Reshaping a nanobody against an anti-sigma factor antagonist

The target is an anti-sigma factor antagonist from Burkholderiales, or possibly one domain of it. Its site comprises the N-terminal strand, a nearby helix and the loop after that helix. All structures and binding outcomes here are computational predictions, and none comes from an assay.

Target sequence: MTTTATYKAIGRLDTLNASAVEKNLLALLVDDVQSITMDLSELDFISSAGLRVLLVVAKAAKAKGGKLLVQSLKPSVFEVIKISGFDRIITVQA

Starting nanobody: DVQLVESGGGLVNPGGSLRLSCAASGRTFSDHAMGWFRQAPGKEREFVVAILSPSITLDAVSLEGRFTISRDNAKNTVYLQINSLRPEDTAVYYCASTLGILRRRLSRPNEYDYWGQGTLVTVSS

Co-folded model of the target and the binder:
């Protein structure tokens, strides 16, 4: 337990890139990485596929004893997460 | 082959800041993960930070976020910004690179194929 990973998402997290982002994030959860921080300050849009990525990665991080932190959400993206109920499943930090 | 050259080391006062550079030459390195390591006298080489892509960085938790990595692909250069310098940060700082492999343990020195010669940072006491 000595490292953390930060992922900065820019523009969109949708069906066009969700699978690749998921694959990249899951690959970060190796021996030394317990937690992932998602910096969403430049994210303008998130689809249902993007929300599923957050859920899958949060579950994987929790299985390793860590967590997924989501921070710096723009209001429009926060509303999608809140309406979908995902704020009860993932940790949102200002 | 990739050749890495660090620069920017020197003597600094505690609490100060320093920016190190790592210039890459030879083959293109835009697909490489880049890391910074350090080695204090009598200690093992220690992971500091890495950048895997424009979106993904790794940080050593023990360094409390005082170290920030950035990359300028147009200049084939990686930077290390060091803030709030402490005497225990005195070390030779090394830049390292490897072809980006997402399943690698990039906090481990063994995972890097190319290394610079290092630049010395001395924090006065």

Numbering runs sequentially along each chain. The nanobody's CDR2 lies alongside the target's strand, with backbone hydrogen bonds from its residues 55, 57, 59 and 61 to the target's Lys8, Thr6, Thr4 and Thr2. CDR3 reaches the target's Asn24, Asp31 and Asp32. Every swap is in the nanobody, and each mutant is compared with the parent, the best design so far.

The first mutant, L102F with R108L, ranks about level with the parent. In CDR3, Leu102 rests against the target's Asn24 and Arg108 forms a salt bridge with its Asp32, while neither replacement keeps a lasting contact. Those interactions therefore seem dispensable here. The parent stays.

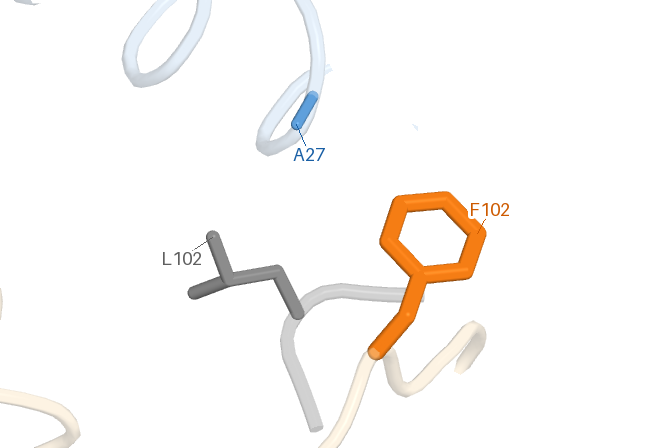
L102F near the target's Ala27, with the old binder laid onto the new pose, the old side chain gray, the new one orange and target residues blue. Each close-up shows one of several predicted models, with close polar atoms joined by dashes; the discussion ignores those that don't recur across predictions.

Combining S55Q, I56N, D59Q and R105H is predicted to weaken binding greatly, and no reliable pose emerges. In the parent, Ile56 nestles against the target's Tyr7 and Leu28, and Arg105 pairs with its Asp31. Putting polar asparagine on that hydrophobic patch could be costly, but any of the swaps may contribute.

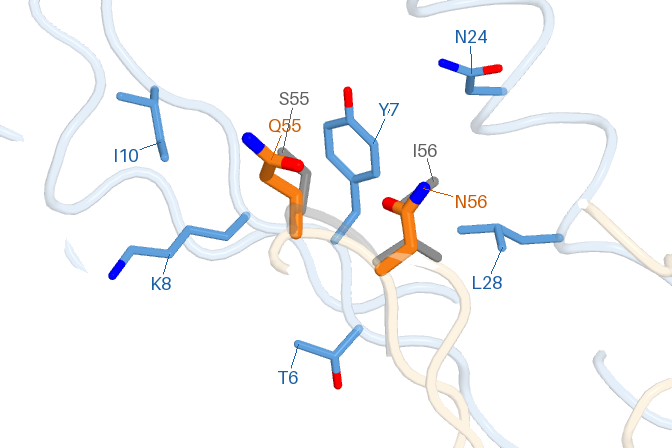
S55Q and I56N near the target's Tyr7, Lys8 and Leu28.

With S55D and D59Y, the modelled interaction gets weaker. Both CDR2 positions keep their backbone pairing, but Asp55 lacks the additional hydrogen bond that Ser55 makes to the backbone of the target's Lys8. That loss may matter, though its effect cannot be separated from that of Tyr59.

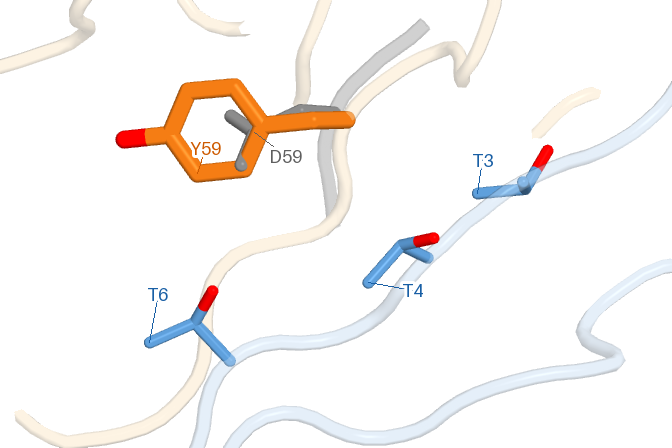
D59Y beside the target's Thr3, Thr4 and Thr6.

The mutant carrying T57L and R103L comes out far behind in the prediction, with no dependable placement on the target. The parent's Thr57 pairs with the backbone of the target's Thr6, while Arg103 only grazes Val30. Threonine branches at its beta carbon, a shape that favors strands, so leucine may support the pairing less well.

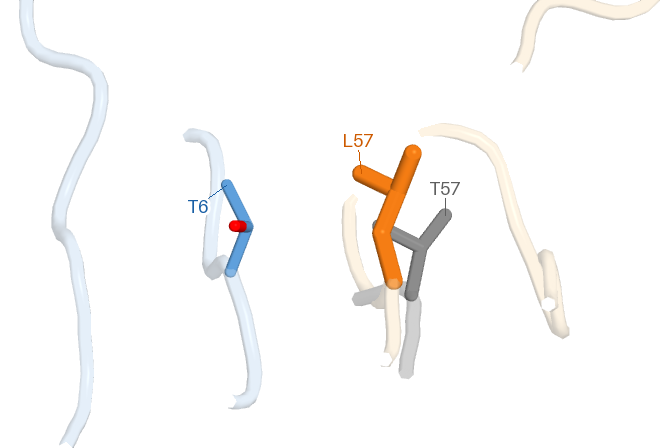
T57L beside the target's Thr6.

S55Q together with G100I is predicted to strengthen binding, and this mutant becomes the parent. The longer Gln55 preserves serine's hydrogen bonds to the target's Lys8, adds one to Tyr7 and lies against both residues. Position 100 in CDR3 has no persistent target contact before or after. Glutamine offers the visible explanation, but Ile100 could help by restraining the loop.

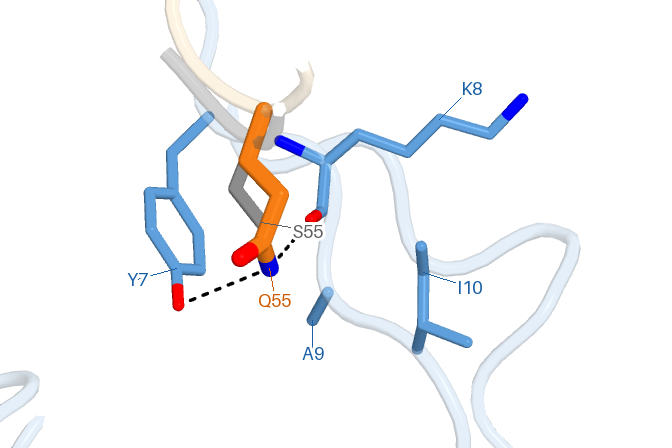
S55Q among the target's Tyr7, Lys8, Ala9 and Ile10.

Next come L58N and D59N, which rank far lower. Leu58 covers the target's Thr3 and Ala5, whereas Asn58 merely brushes Thr4, Ala5 and Val33. Asn59 keeps the backbone pairing and adds a hydrogen bond to Thr6, and the framework's Phe47 shifts from the target's Met1 to Thr3. The extra polar bond apparently cannot make up for lost hydrophobic packing.

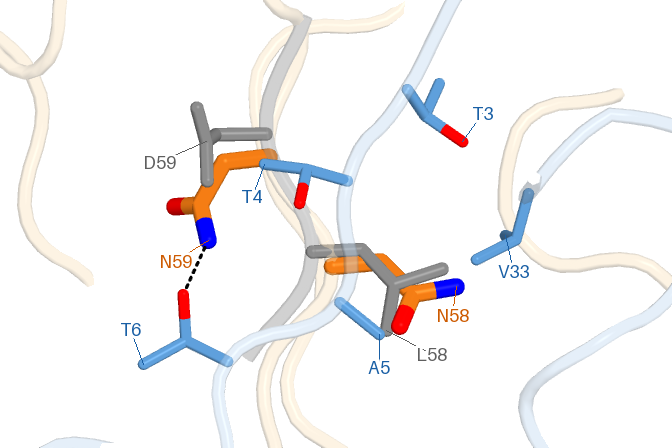
L58N and D59N near the target's Thr3 to Thr6 and Val33.

A mutant with I56L and T57L is predicted to bind much worse. Leu56 still meets the target's Tyr7 and Leu28, Leu57 still pairs with Thr6, and Gln55 even gains contact with Ile10, so the contacts do not explain the drop. Losing two neighboring beta-branched residues may make the strand shape less favorable.

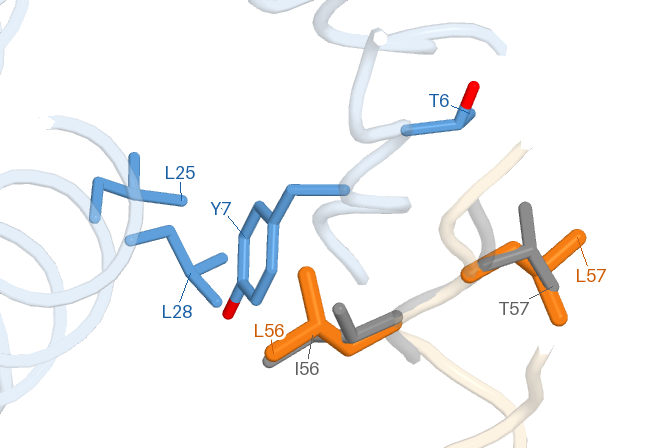
I56L and T57L near the target's Thr6, Tyr7 and Leu28.

Q55L with I101S leaves predicted binding essentially unchanged, so the parent is kept. Leu55 gives up glutamine's additional hydrogen bonds and its contact with the target's Tyr7, but holds the backbone pairing and leans on Lys8 and Ile10. Nonpolar contact may substitute for polar bonding here. Position 101 stays clear of the target in both designs.

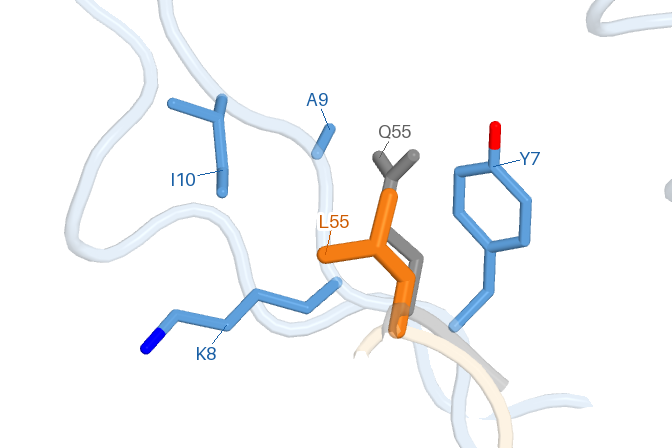
Q55L among the target's Tyr7, Lys8 and Ile10.

The pair D59L and R108A ranks lower. Leu59 retains the backbone bond to the target's Thr4, and Ala108 loses only arginine's faint contact with Asp31 and Asp32. Elsewhere, the nanobody's Arg105 loses its salt bridge to Asp31 and Phe47 leaves Met1, so the cost may be partly indirect.

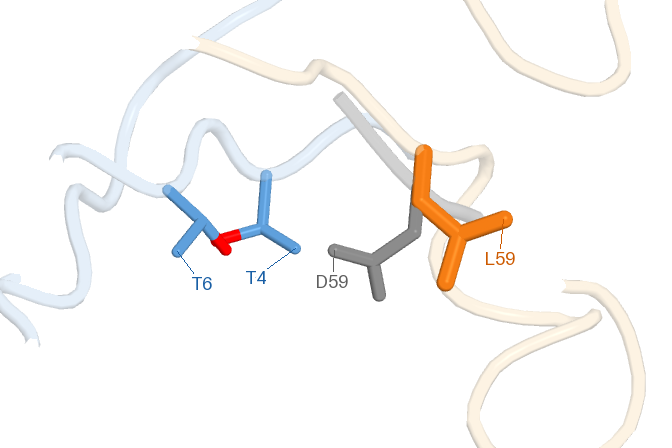
D59L beside the target's Thr4 and Thr6.

Introducing Q55P and S107T makes the modelled interaction much weaker. Pro55 keeps only the backbone pairing with the target's Lys8, and its neighbor Pro54 now meets Tyr7. Thr107 preserves serine's hydrogen bond to Asp32 and touches Thr3, which Leu58 leaves. Proline, rigid and with little reach, is the likelier cause.

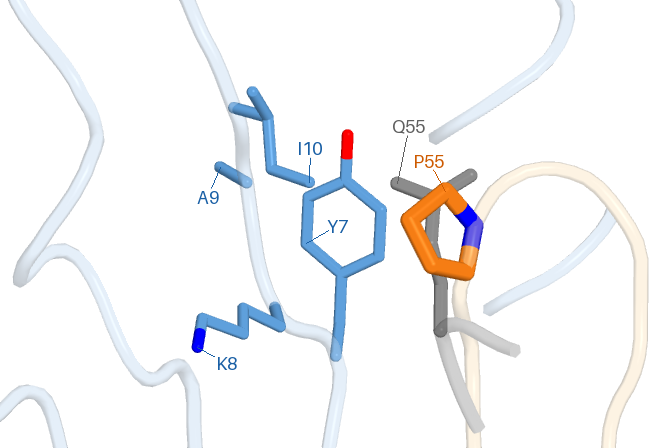
Q55P near the target's Tyr7, Lys8 and Ile10.

I56V and L58G come out far behind in the prediction, and the complex cannot be modelled with confidence. Valine trims the side chain facing the target's Tyr7 and Leu28, while glycine removes the one covering Thr3 and Ala5. Glycine also loosens the backbone, making it the stronger suspect.

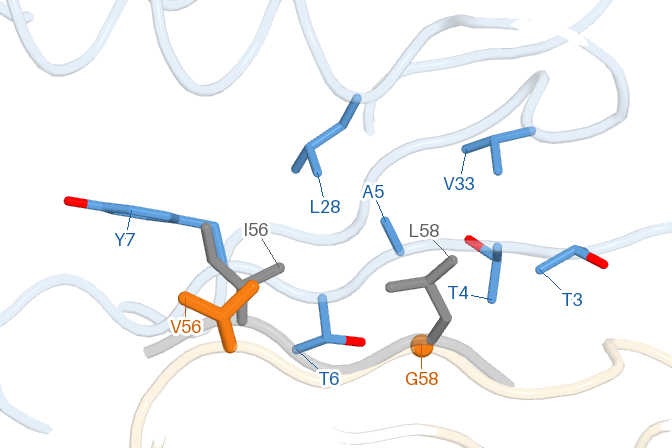
I56V and L58G near the target's Thr3, Ala5, Tyr7 and Leu28, with the mutant laid onto the parent's pose.

T57S with D59Y is predicted to weaken binding. The backbone bonds to the target's Thr6 and Thr4 both survive, leaving no lost contact to blame. Tyr59 has now appeared in two lower-ranking mutants, though never alone.

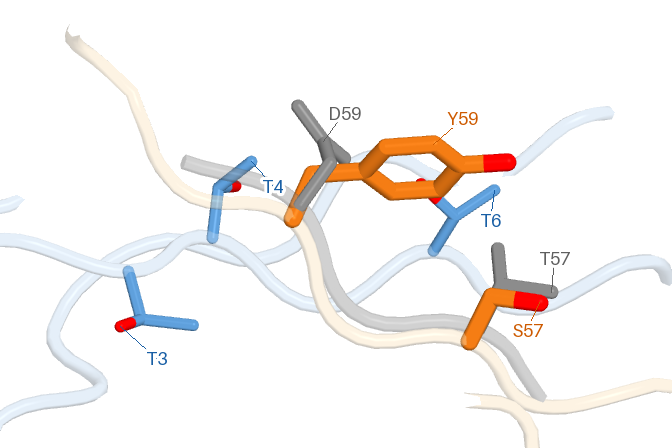
T57S and D59Y along the target's Thr3, Thr4 and Thr6.

For L58Q and D59P, predicted binding is far worse and the pose is uncertain. Glutamine puts a polar group where leucine covers the target's Thr3 and Ala5. Proline has no backbone NH to donate, which could disrupt the pairing between position 59 and the target's Thr4.

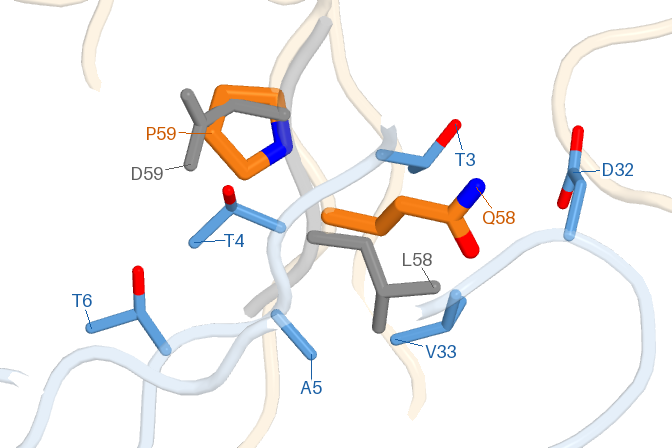
L58Q and D59P near the target's Thr3 to Thr6 and Val33.

In CDR3, R105N and S107F give a mutant that ranks much lower. Asn105 touches the target's Val30 instead of forming a salt bridge with Asp31, and Phe107 lies against Asp32 without serine's hydrogen bond. Gln55 also loses Tyr7, and Leu58 loses Thr3. Removing both a positive charge and a hydroxyl probably suits this acidic loop poorly.

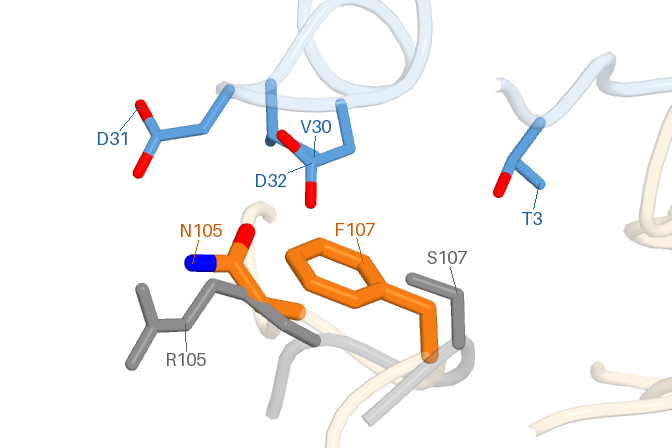
R105N and S107F near the target's Val30, Asp31 and Asp32.

The mutant with T57Y and L99P comes out ahead in the prediction and takes over as parent. Tyr57 keeps the backbone bond to the target's Thr6 and adds side-chain packing there, so beta branching is evidently not essential. Pro99 stays off the target but may stiffen CDR3. The nanobody's Phe47, Gln55 and Leu102 gain contacts with Thr3, Ile10 and Ala27 respectively, although Arg105 loses its salt bridge. Either swap could be responsible.

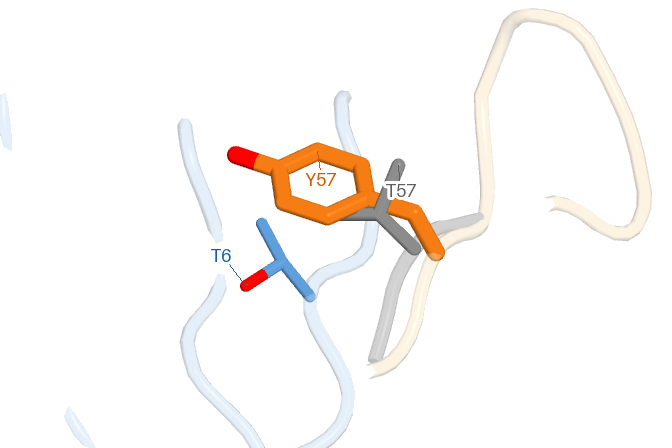
T57Y beside the target's Thr6.

With Y57F, L102S, R103N and S107G, the modelled interaction gets far weaker. Phe57 keeps the backbone bond but not the packing against the target's Thr6. Ser102 and Asn103 abandon the surface formed by Lys23, Ala27 and Val30, and Gly107 loses the hydrogen bonds to Asp31 and Asp32. Arg105 and Arg108 gain salt bridges to those aspartates, which appear insufficient to offset so much lost contact.

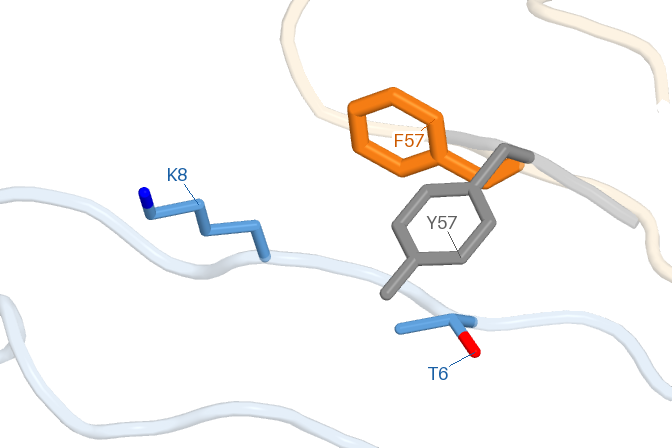
Y57F near the target's Thr6 and Lys8.

Together, Q55R, I56V, Y57I and S107T are predicted to bind better, and they form the new parent. Arg55 lies along the target's Lys8 and Ile10 without glutamine's additional hydrogen bonds. Val56 still meets Tyr7 and Leu28, and Ile57 keeps only the backbone bond to Thr6. Thr107 retains the hydrogen bonds to Asp31 and Asp32 and adds packing against Asp32 and Thr3, which Phe47 and Leu58 leave. That packing and a strand-friendly Val56 and Ile57 may help, but no swap is tested alone. Val56 and Thr107 are clearly tolerated, pointing to their earlier partners, Gly58 and Pro55, as the liabilities.

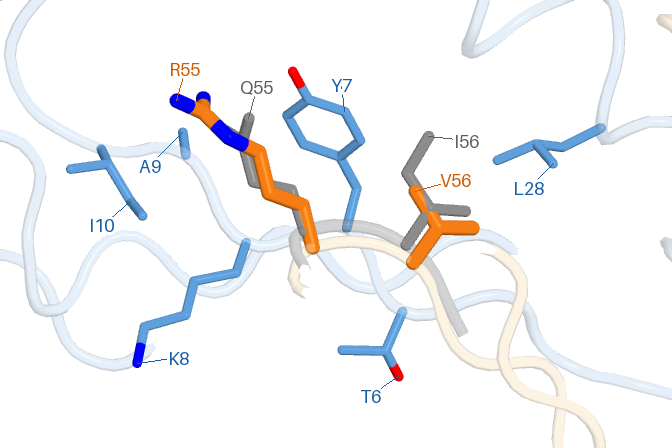
Q55R and I56V near the target's Tyr7, Lys8, Ile10 and Leu28.

A mutant combining H32N, R55P, V56I and R105G ranks far lower and yields no trustworthy pose. The nanobody's His32, in CDR1, has no regular target contact, and Ile56 restores a residue that earlier parents carry. Suspicion falls more on Pro55, which removes the long side chain against the target's Lys8 and Ile10, and Gly105, which removes the one against Asp31.

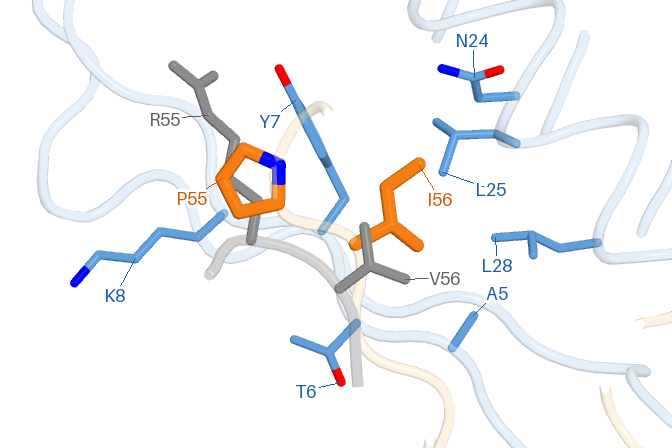
R55P and V56I near the target's Tyr7, Lys8 and Leu28.

The best design overall is the mutant made with Q55R, I56V, Y57I and S107T. Relative to the start it carries S55R, I56V, T57I, L99P, G100I and S107T. It is predicted to bind far better, and its interface is modelled with confidence.

Final nanobody: DVQLVESGGGLVNPGGSLRLSCAASGRTFSDHAMGWFRQAPGKEREFVVAILSPRVILDAVSLEGRFTISRDNAKNTVYLQINSLRPEDTAVYYCASTPIILRRRLTRPNEYDYWGQGTLVTVSS

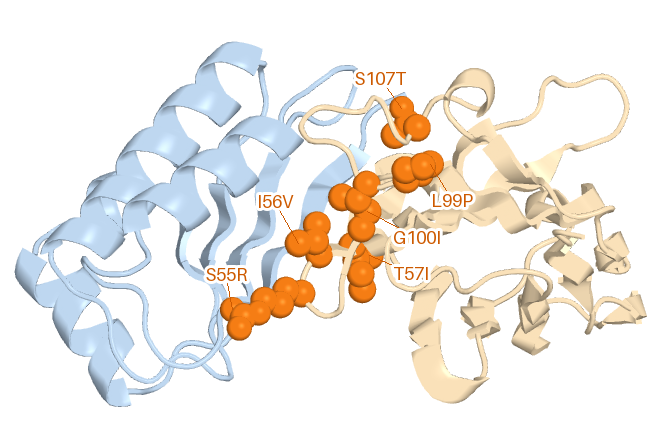
The final complex, with the target pale blue, the binder pale orange and side chains that differ from the start shown as orange spheres.

The predictions favor a binder that extends the target's strand through backbone bonds from positions 55, 57, 59 and 61. Position 55 suits a longer side chain, such as arginine, glutamine or leucine, that reaches the target's Lys8 and Ile10. Position 56 favors valine or isoleucine against Tyr7 and Leu28, and position 58 favors leucine over Ala5. Isoleucine and tyrosine appear in improved designs at 57, whereas leucine appears only in much weaker predictions. Asp59 is best kept, since every mutant replacing it ranks lower, although always with other swaps.

In CDR3, the predictions favor a small hydroxyl-bearing residue at 107 and arginine at 105 facing the target's Asp31 and Asp32, with Leu102 and Arg103 covering the surface around Ala27. Individual salt bridges are a poor guide to rank. The choices to avoid, judging from swaps made in combination, are proline at 55 or 59, polar residues or glycine at 58, and stripping away the CDR3 side chains that meet the helix and acidic loop.